Designing a nanobody against a Fulvivirga thioredoxin family protein

The target was a thioredoxin family protein from Fulvivirga.

Target sequence: MEKKIVSDEEFEKVINAHDKVMVKFSADWCGVCKRFAPIYNRLAAEEKYGHINFVEVSAEQAPKTRLKAGVYSLPFFATFEKGALKDKVTSDNKEKVIALLEEL

Starting nanobody, numbered sequentially: QVQLAETGGGLVQPGGARTLSCAASESVSSLVAIGWYRQAPGKPRELVAEISQDGDTVYGDSLKGRFTISRDNAANTVNLQMNNLAPEDTALYYCNALSRVYDGGGFYWGQGTQVTVSS

Folding the sequences together gives this model.
């Protein structure tokens, strides 16, 4: 499963084209976001999450998307199901991110 | 922690103009992004305009080119010029900033300033 970086202009199409979407909000200057990136990529590659579309959004270049997800800090993770925000968490803890995936 | 203070709200007649100003506790040129959002009664908050550290701007879809965002580094403010105001522009207008915080990032909101457009 391949991760996709998604813009404000693309985001609505992505969440409407896939039943289950996991979103990581990050920034190039966010050290915690960068350290989490290999964990996120590994989760995206796991066969048990093959039904989930994993994407990444630039927090600074996507104000409409971050407003839609209610982003209040970085790193930030949000799940969308059938086009609607389902759940979210701000954490560098792998287990909290897995909890979002398991409920999606 | 970034503190934001909005000024410039008030009562305006239809067709009128108004400038909102957002003062920040940090240099506005050091913020990753700063901008204006609004929330009308019973409606979700929506993007009005945002300006990035590099000077790039983004506008909300419903503004019809009537609003302009600018950054004034000397005054340390981010301003929203609103022209040809209509009753549908009545809302609480909020300033919001994205800042680097330690090794991560944070988003900060002001308290808002009310703009009311009525005859």
């Amino acid at each position: 499963m391949e991760k996709k970086i998604v813009s404000d202009e693309e985001f609505e199409k992505v969440i409407n084209a896939h039943d289950k979407v996991m979103v990581k909000f990050s920034a190039d200057w966010c050290g915690v976001c960068k350290r989490f990136a290999p964990i996120y990529n590994r989760l995206a590659a796991e066969e048990k999450y093959g039904h989930i579309n994993f994407v990444e959004v630039s927090a600074e270049q996507a104000p409409k998307t971050r407003l839609k997800a209610g982003v209040y800090s970085l790193p930030f993770f949000a799940t969308f199901e059938k086009g609607a925000l389902k759940d979210k968490v701000t954490s560098d803890n792998k287990e909290k991110v897995i909890a979002l995936l398991e409920e999606l | 922690q970034v503190q934001l203070a909005e000024t410039g709200g008030g009562l305006v007649q239809p067709g009128g103009a108004r400038t909102l100003s957002c003062a920040a506790s940090e240099s506005v040129s050091s913020l990753v992004a700063i901008g204006w959002y609004r929330q009308a009664p019973g409606k979700p908050r929506e993007l009005v305009a945002e300006i990035s550290q590099d000077g790039d701007t983004v506008y909300g879809d419903s503004l019809k080119g009537r609003f302009t965002i600018s950054r004034d580094n000397a005054a340390n403010t981010v301003n929203l010029q609103m022209n040809n105001l209509a009753p549908e522009d009545t809302a609480l207008y909020y300033c919001n900033a994205l800042s680097r915080v330690y090794d991560g990032g944070g988003f900060y909101w002001g308290q808002g300033t009310q703009v009311t457009v009525s005859s």

All structures and outcomes here came from computation, and none was measured by experiment.

1. Under the edits arginine 100 to valine and glycine 105 to isoleucine, predicted affinity for the target fell sharply. In the binder's CDR3 loop, Arg100 had rested against target Trp29, and Gly105 had made a backbone hydrogen bond with target Leu74. The candidate could not be placed reliably on the target. A branched side chain may have distorted the loop at 105, but neither edit was tested alone.

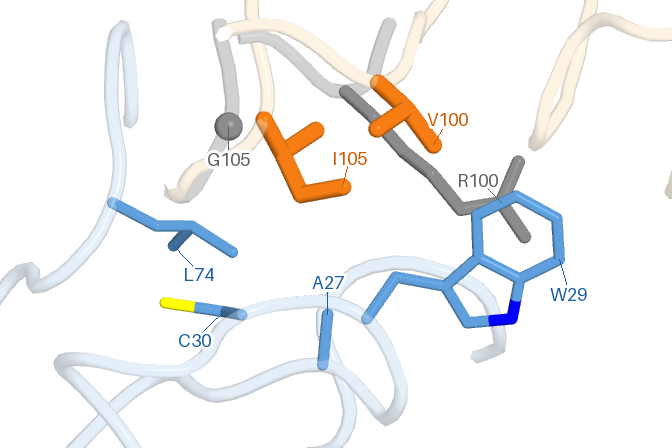
Glycine 105 to isoleucine and arginine 100 to valine near target Trp29 and Leu74, with old side chains gray, new ones orange and target residues blue. The close-ups each come from a single predicted structure, whose polar contacts are dashed; the text goes by what most predictions agree on, which may be fewer bonds.

2. With serine 99 to lysine, glycine 105 to serine and phenylalanine 107 to methionine, the binder was expected to bind far less avidly. Its Ser99 had only grazed target Trp29, whereas Phe107 had lain against target Arg66 and the loop from Val71 to Leu74. Again no dependable binding mode emerged. Both candidates had replaced Gly105, suggesting that the loop needed glycine's small size or backbone freedom there.

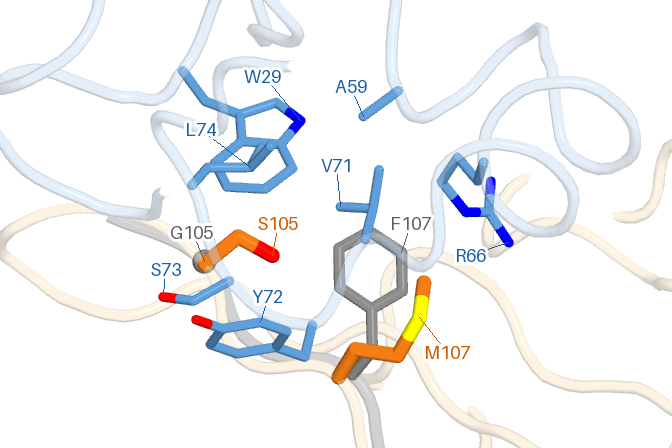
Phenylalanine 107 to methionine and glycine 105 to serine, with target Arg66 and Val71 to Leu74.

3. The variant with leucine 98 to valine and aspartate 103 to glutamine had a modelled grip about as tight as before, and was not kept. Binder Val98 still met target Trp29 but no longer reached Glu60. Gln103 replaced the salt bridge to target Arg35 with a hydrogen bond, and CDR3 lost its backbone bonds to target Gly31, Val32, Tyr72 and Leu74. Binder Phe107 gained contact with target Ala59, which hardly explains why these losses cost so little.

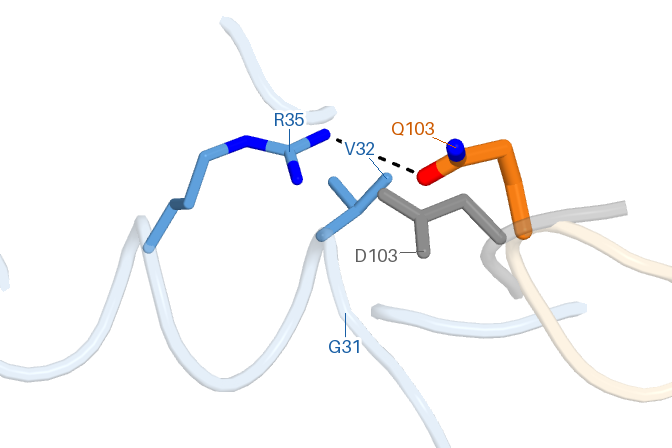
Aspartate 103 to glutamine beside target Gly31, Val32 and Arg35.

4. Aspartate 103 to glycine and phenylalanine 107 to glycine, placed in the starting design, shifted predicted binding unfavorably. The glycines kept backbone bonds to target Val32 and Tyr72, but the bond to Gly31, the Arg35 salt bridge and all of the ring's packing disappeared. Emptying the space at 107 probably cost more than a new contact between binder Leu98 and target Ala59 could repay.

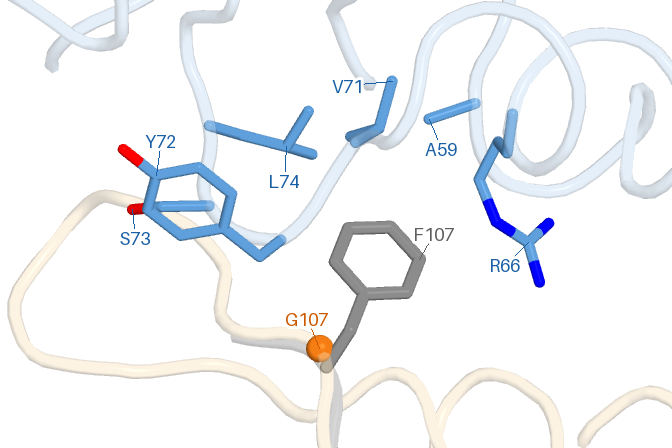
Phenylalanine 107 to glycine, with target Ala59, Arg66 and Val71 to Leu74.

5. Against the target, glutamate 50 to arginine and glycine 104 to proline made for a worse predicted binder. Glu50, in CDR2, had touched target Pro63 and formed a salt bridge with Arg66. The nanobody now sat differently, with Arg50 at target Tyr72 and Ser73, and Pro104 against target Pro63. Repulsion from Arg66 could have driven the move, as could a loop stiffened by proline.

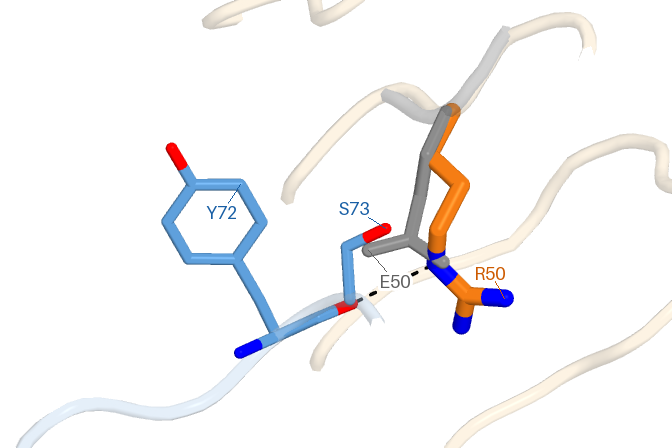
Glutamate 50 to arginine near target Tyr72 and Ser73, with the old binder overlaid on the new pose.

6. Under glutamate 50 to glutamine and valine 58 to lysine, computed affinity went up. Binder Gln50 stayed against target Pro63 and hydrogen bonded to both Arg66 and the backbone of Glu60, plausibly because an amide can donate as well as accept. Binder Val58 had just brushed Pro63, while the longer Lys58 lay along target Gln61 and Pro63. Either edit may have helped, and both entered the best design so far.

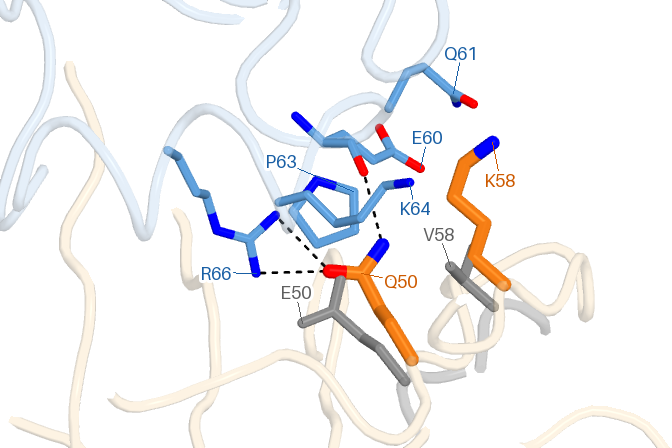
Glutamate 50 to glutamine and valine 58 to lysine, with target Glu60, Gln61, Pro63 and Arg66.

7. With valine 32 to leucine and serine 99 to valine, the binder was predicted to bind less avidly than candidate 6. The binder's Val32, in CDR1, had touched both Trp29 and Glu60 of the target, but leucine kept only Trp29. Val99 lost serine's faint contact with that tryptophan. The compact valine may simply have fitted position 32 better, though the edit at 99 could also have contributed.

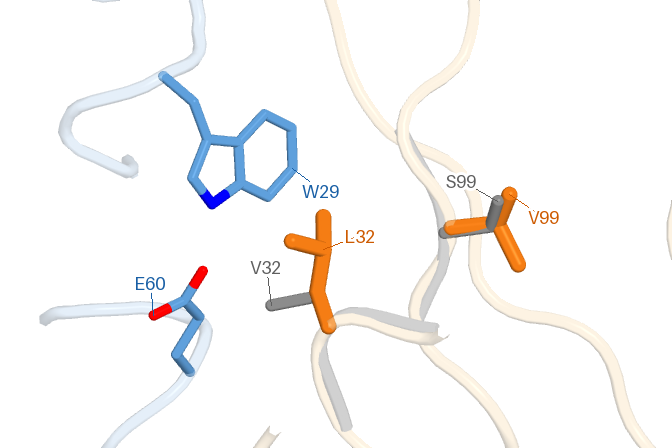
Valine 32 to leucine and serine 99 to valine beside target Trp29 and Glu60.

8. The variant carrying glutamine 50 to lysine, leucine 98 to tyrosine and arginine 100 to phenylalanine had a far looser predicted grip. Its placement was too uncertain to assign contacts. Lysine put a positive charge where binder Gln50 had bonded to target Arg66, echoing candidate 5, and tyrosine may have been too bulky for the spot Leu98 had filled against target Trp29 and Glu60.

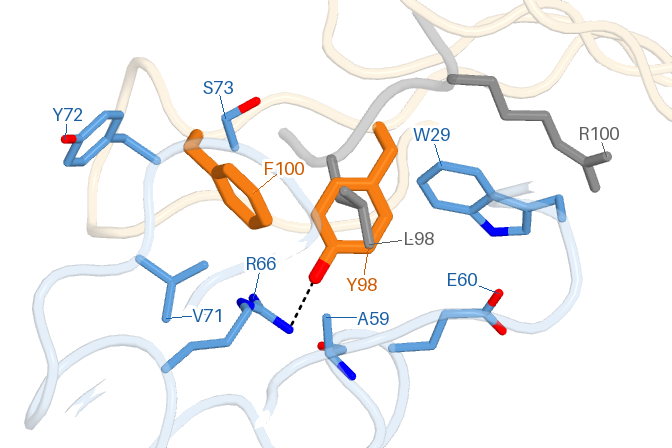
Leucine 98 to tyrosine and arginine 100 to phenylalanine, with target Trp29, Ala59, Glu60 and Arg66.

9. Lysine 58 to valine and aspartate 103 to glutamate, placed in the best design so far, shifted modelled binding unfavorably. Binder Val58 touched target Pro63 but fell short of Gln61. Glu103 retained the salt bridge to target Arg35 without the backbone bonds to Gly31 and Val32. Since candidate 3 had shed those bonds at little cost, the shorter side chain at 58 was a reasonable suspect.

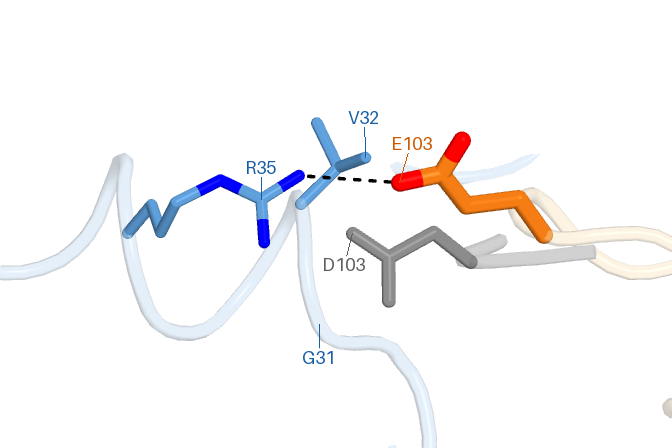
Aspartate 103 to glutamate beside target Gly31, Val32 and Arg35.

10. Serine 52 to tyrosine and aspartate 56 to leucine made for a much worse binder in the prediction. Both CDR2 residues had only skimmed the target, and Leu56 made no lasting contact. Tyr52 pressed against target Glu60 and bonded to its backbone, while binder Gln50 lost its own bond there. Binder Lys58 traded packing against target Gln61 for a hydrogen bond to its backbone. The ring may have displaced useful neighbors, but these exchanges do not fully explain so large a drop.

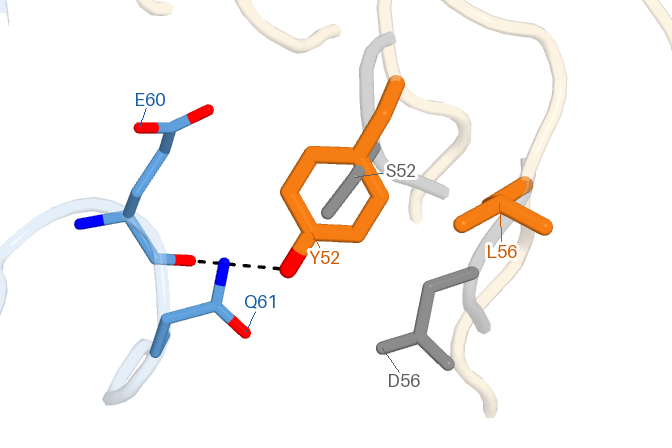
Serine 52 to tyrosine and aspartate 56 to leucine near target Glu60 and Gln61.

11. Under aspartate 56 to serine, leucine 98 to threonine and phenylalanine 107 to histidine, predicted affinity dropped steeply. No trustworthy arrangement of the complex was found. Binder Asp56 had been peripheral, but Leu98 had covered target Trp29, and Phe107 had covered target Val71 and Tyr72. Making both more polar likely weakened the hydrophobic center of the interface.

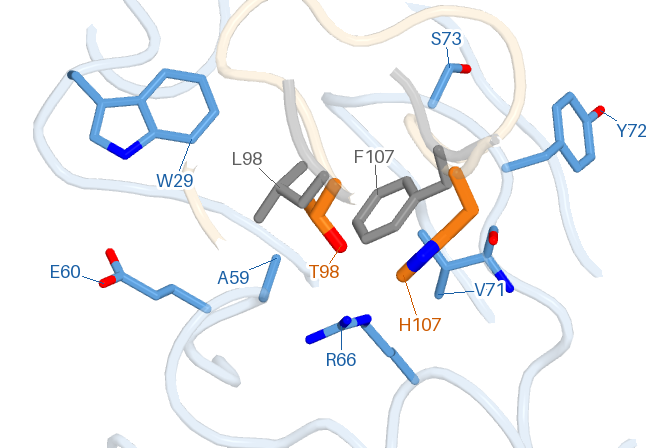
Phenylalanine 107 to histidine and leucine 98 to threonine, overlaid on the earlier pose, with target Trp29, Glu60, Arg66 and Tyr72.

12. With tyrosine 102 to glycine and phenylalanine 107 to methionine, the binder was expected to bind more avidly. Position 102 had no stable target contact before or after. Met107 let go of target Ser73 and Leu74 but kept Arg66, Val71 and Tyr72, including the backbone bond. Binder Asn96 gained a hydrogen bond to target Arg66, while binder Tyr37 switched its bond from Arg66 to the Pro63 backbone. Added flexibility may have let CDR3 settle better. Both edits were carried forward, and methionine now looked an unlikely sole cause of candidate 2's decline.

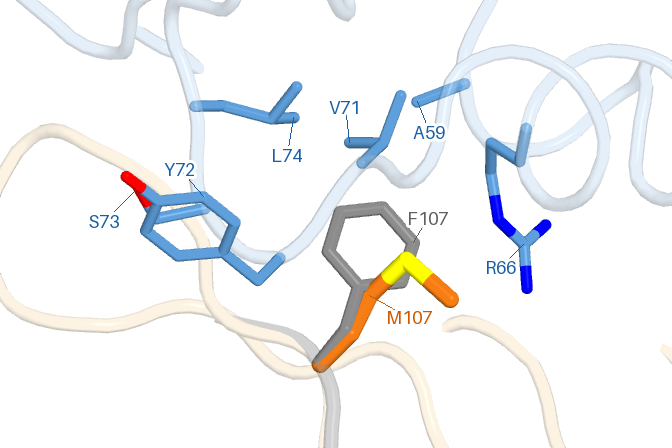
Phenylalanine 107 to methionine, with target Arg66 and Val71 to Leu74.

13. The variant with aspartate 103 to glutamate, glycine 106 to alanine and methionine 107 to leucine had a tighter computed grip than candidate 12. This time Glu103 held both the salt bridge to target Arg35 and the backbone bonds to Gly31 and Val32. Ala106, like glycine, only grazed target Tyr72 and Ser73, Leu107 reproduced methionine's contacts, and binder Tyr37 returned its bond to target Arg66. Such similar contacts left the gain unexplained, although alanine and leucine may have steadied the loop. All three edits were kept.

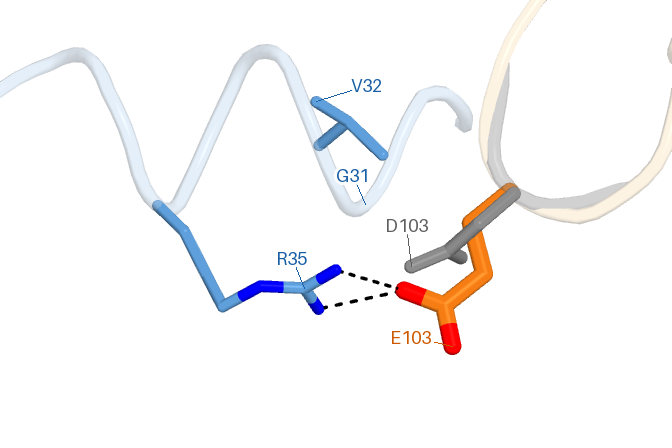
Aspartate 103 to glutamate, with target Gly31, Val32 and Arg35.

14. Serine 99 to tyrosine, arginine 100 to glycine and glutamate 103 to aspartate, placed in the best design so far, shifted predicted binding unfavorably. Binder Tyr99 made no more of target Trp29 than serine had, and Asp103 preserved the salt bridge and backbone bonds while adding some packing. The clearest loss was at 100, where glycine scarcely reached Trp29, suggesting that arginine's long, charged side chain had been useful against that aromatic ring.

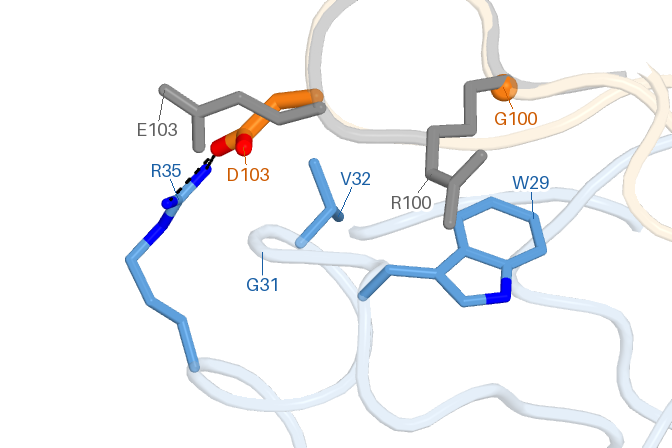
Glutamate 103 to aspartate and arginine 100 to glycine, with target Trp29, Gly31, Val32 and Arg35.

15. Against the target, glutamine 50 to glutamate, lysine 58 to valine and leucine 107 to phenylalanine made for a far worse modelled binder. All three restored starting residues. Glu50 regained its salt bridge to target Arg66 but lost Glu60 and Pro63, and Val58 lost target Gln61 and most of its hold on Pro63. Phe107 added target Leu74, yet binder Asn96 and Leu98 parted from target Arg66 and Ala59, respectively. The salt bridge and larger ring apparently could not replace that wider network.

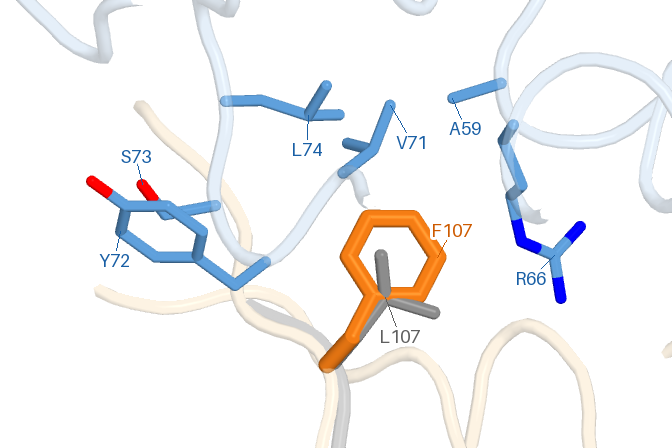
Leucine 107 to phenylalanine, with target Ala59, Arg66 and Val71 to Leu74.

16. Under arginine 100 to tyrosine and leucine 107 to tyrosine, predicted affinity went down greatly. Each tyrosine kept its predecessor's contacts, and binder Glu103 added packing against target Gly31. The losses came elsewhere, as binder Val32, Arg45 and Leu47 separated from target Glu60, Leu67 and Lys64, respectively. One or both rings may have tilted the nanobody enough to lift its framework away.

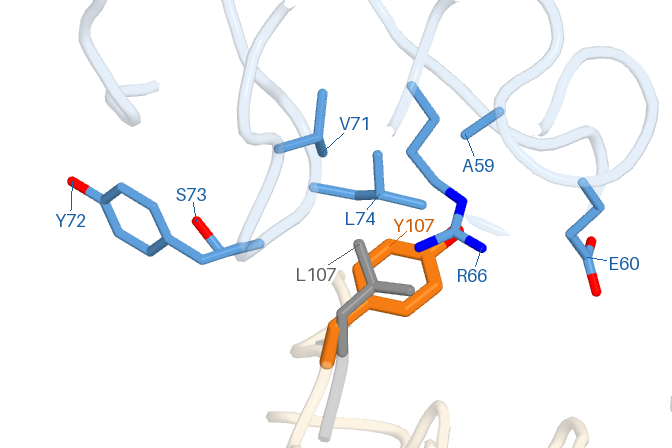
Leucine 107 to tyrosine, with target Glu60, Arg66 and Val71 to Leu74.

Candidate 13 was the best overall, with a confidently modelled interface and far better predicted binding than the start. Its net edits were glutamate 50 to glutamine, valine 58 to lysine, tyrosine 102 to glycine, aspartate 103 to glutamate, glycine 106 to alanine and phenylalanine 107 to leucine.

Final sequence: QVQLAETGGGLVQPGGARTLSCAASESVSSLVAIGWYRQAPGKPRELVAQISQDGDTKYGDSLKGRFTISRDNAANTVNLQMNNLAPEDTALYYCNALSRVGEGGALYWGQGTQVTVSS

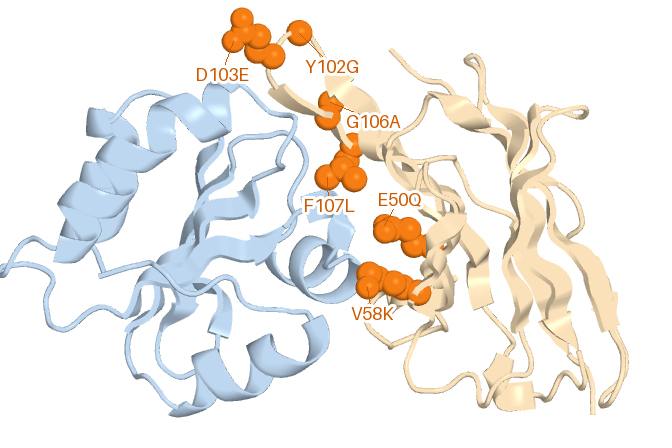
The whole final complex, with the target pale blue, the binder pale orange and side chains that differ from the start as orange spheres.

Because edits always came in groups, preferences at single positions are inferences. In the binder's CDR3, the predictions favored a medium-sized hydrophobic residue at 107, against target Arg66, Val71 and Tyr72, with Leu98 and Arg100 covering target Trp29. They favored keeping Gly105 for its backbone bond to target Leu74. Position 103 faced target Arg35 and accepted either acidic residue, with glutamine tolerated in one candidate.

Along the target's helical stretch from Glu60 to Leu67, the predictions favored a neutral amide at binder position 50 and a long side chain such as lysine at 58. Binder Tyr37 and Asn96 also bonded to target Arg66, binder Asp61 paired with target Lys64, and framework residues Arg45, Leu47 and Trp109 supplied packing, though none of these was edited. The predictions went against candidates with a positive charge at 50, extra bulk at 32 or 52, polar residues at 98, a replacement for Arg100 or Gly105, or glycine or a polar ring at 107.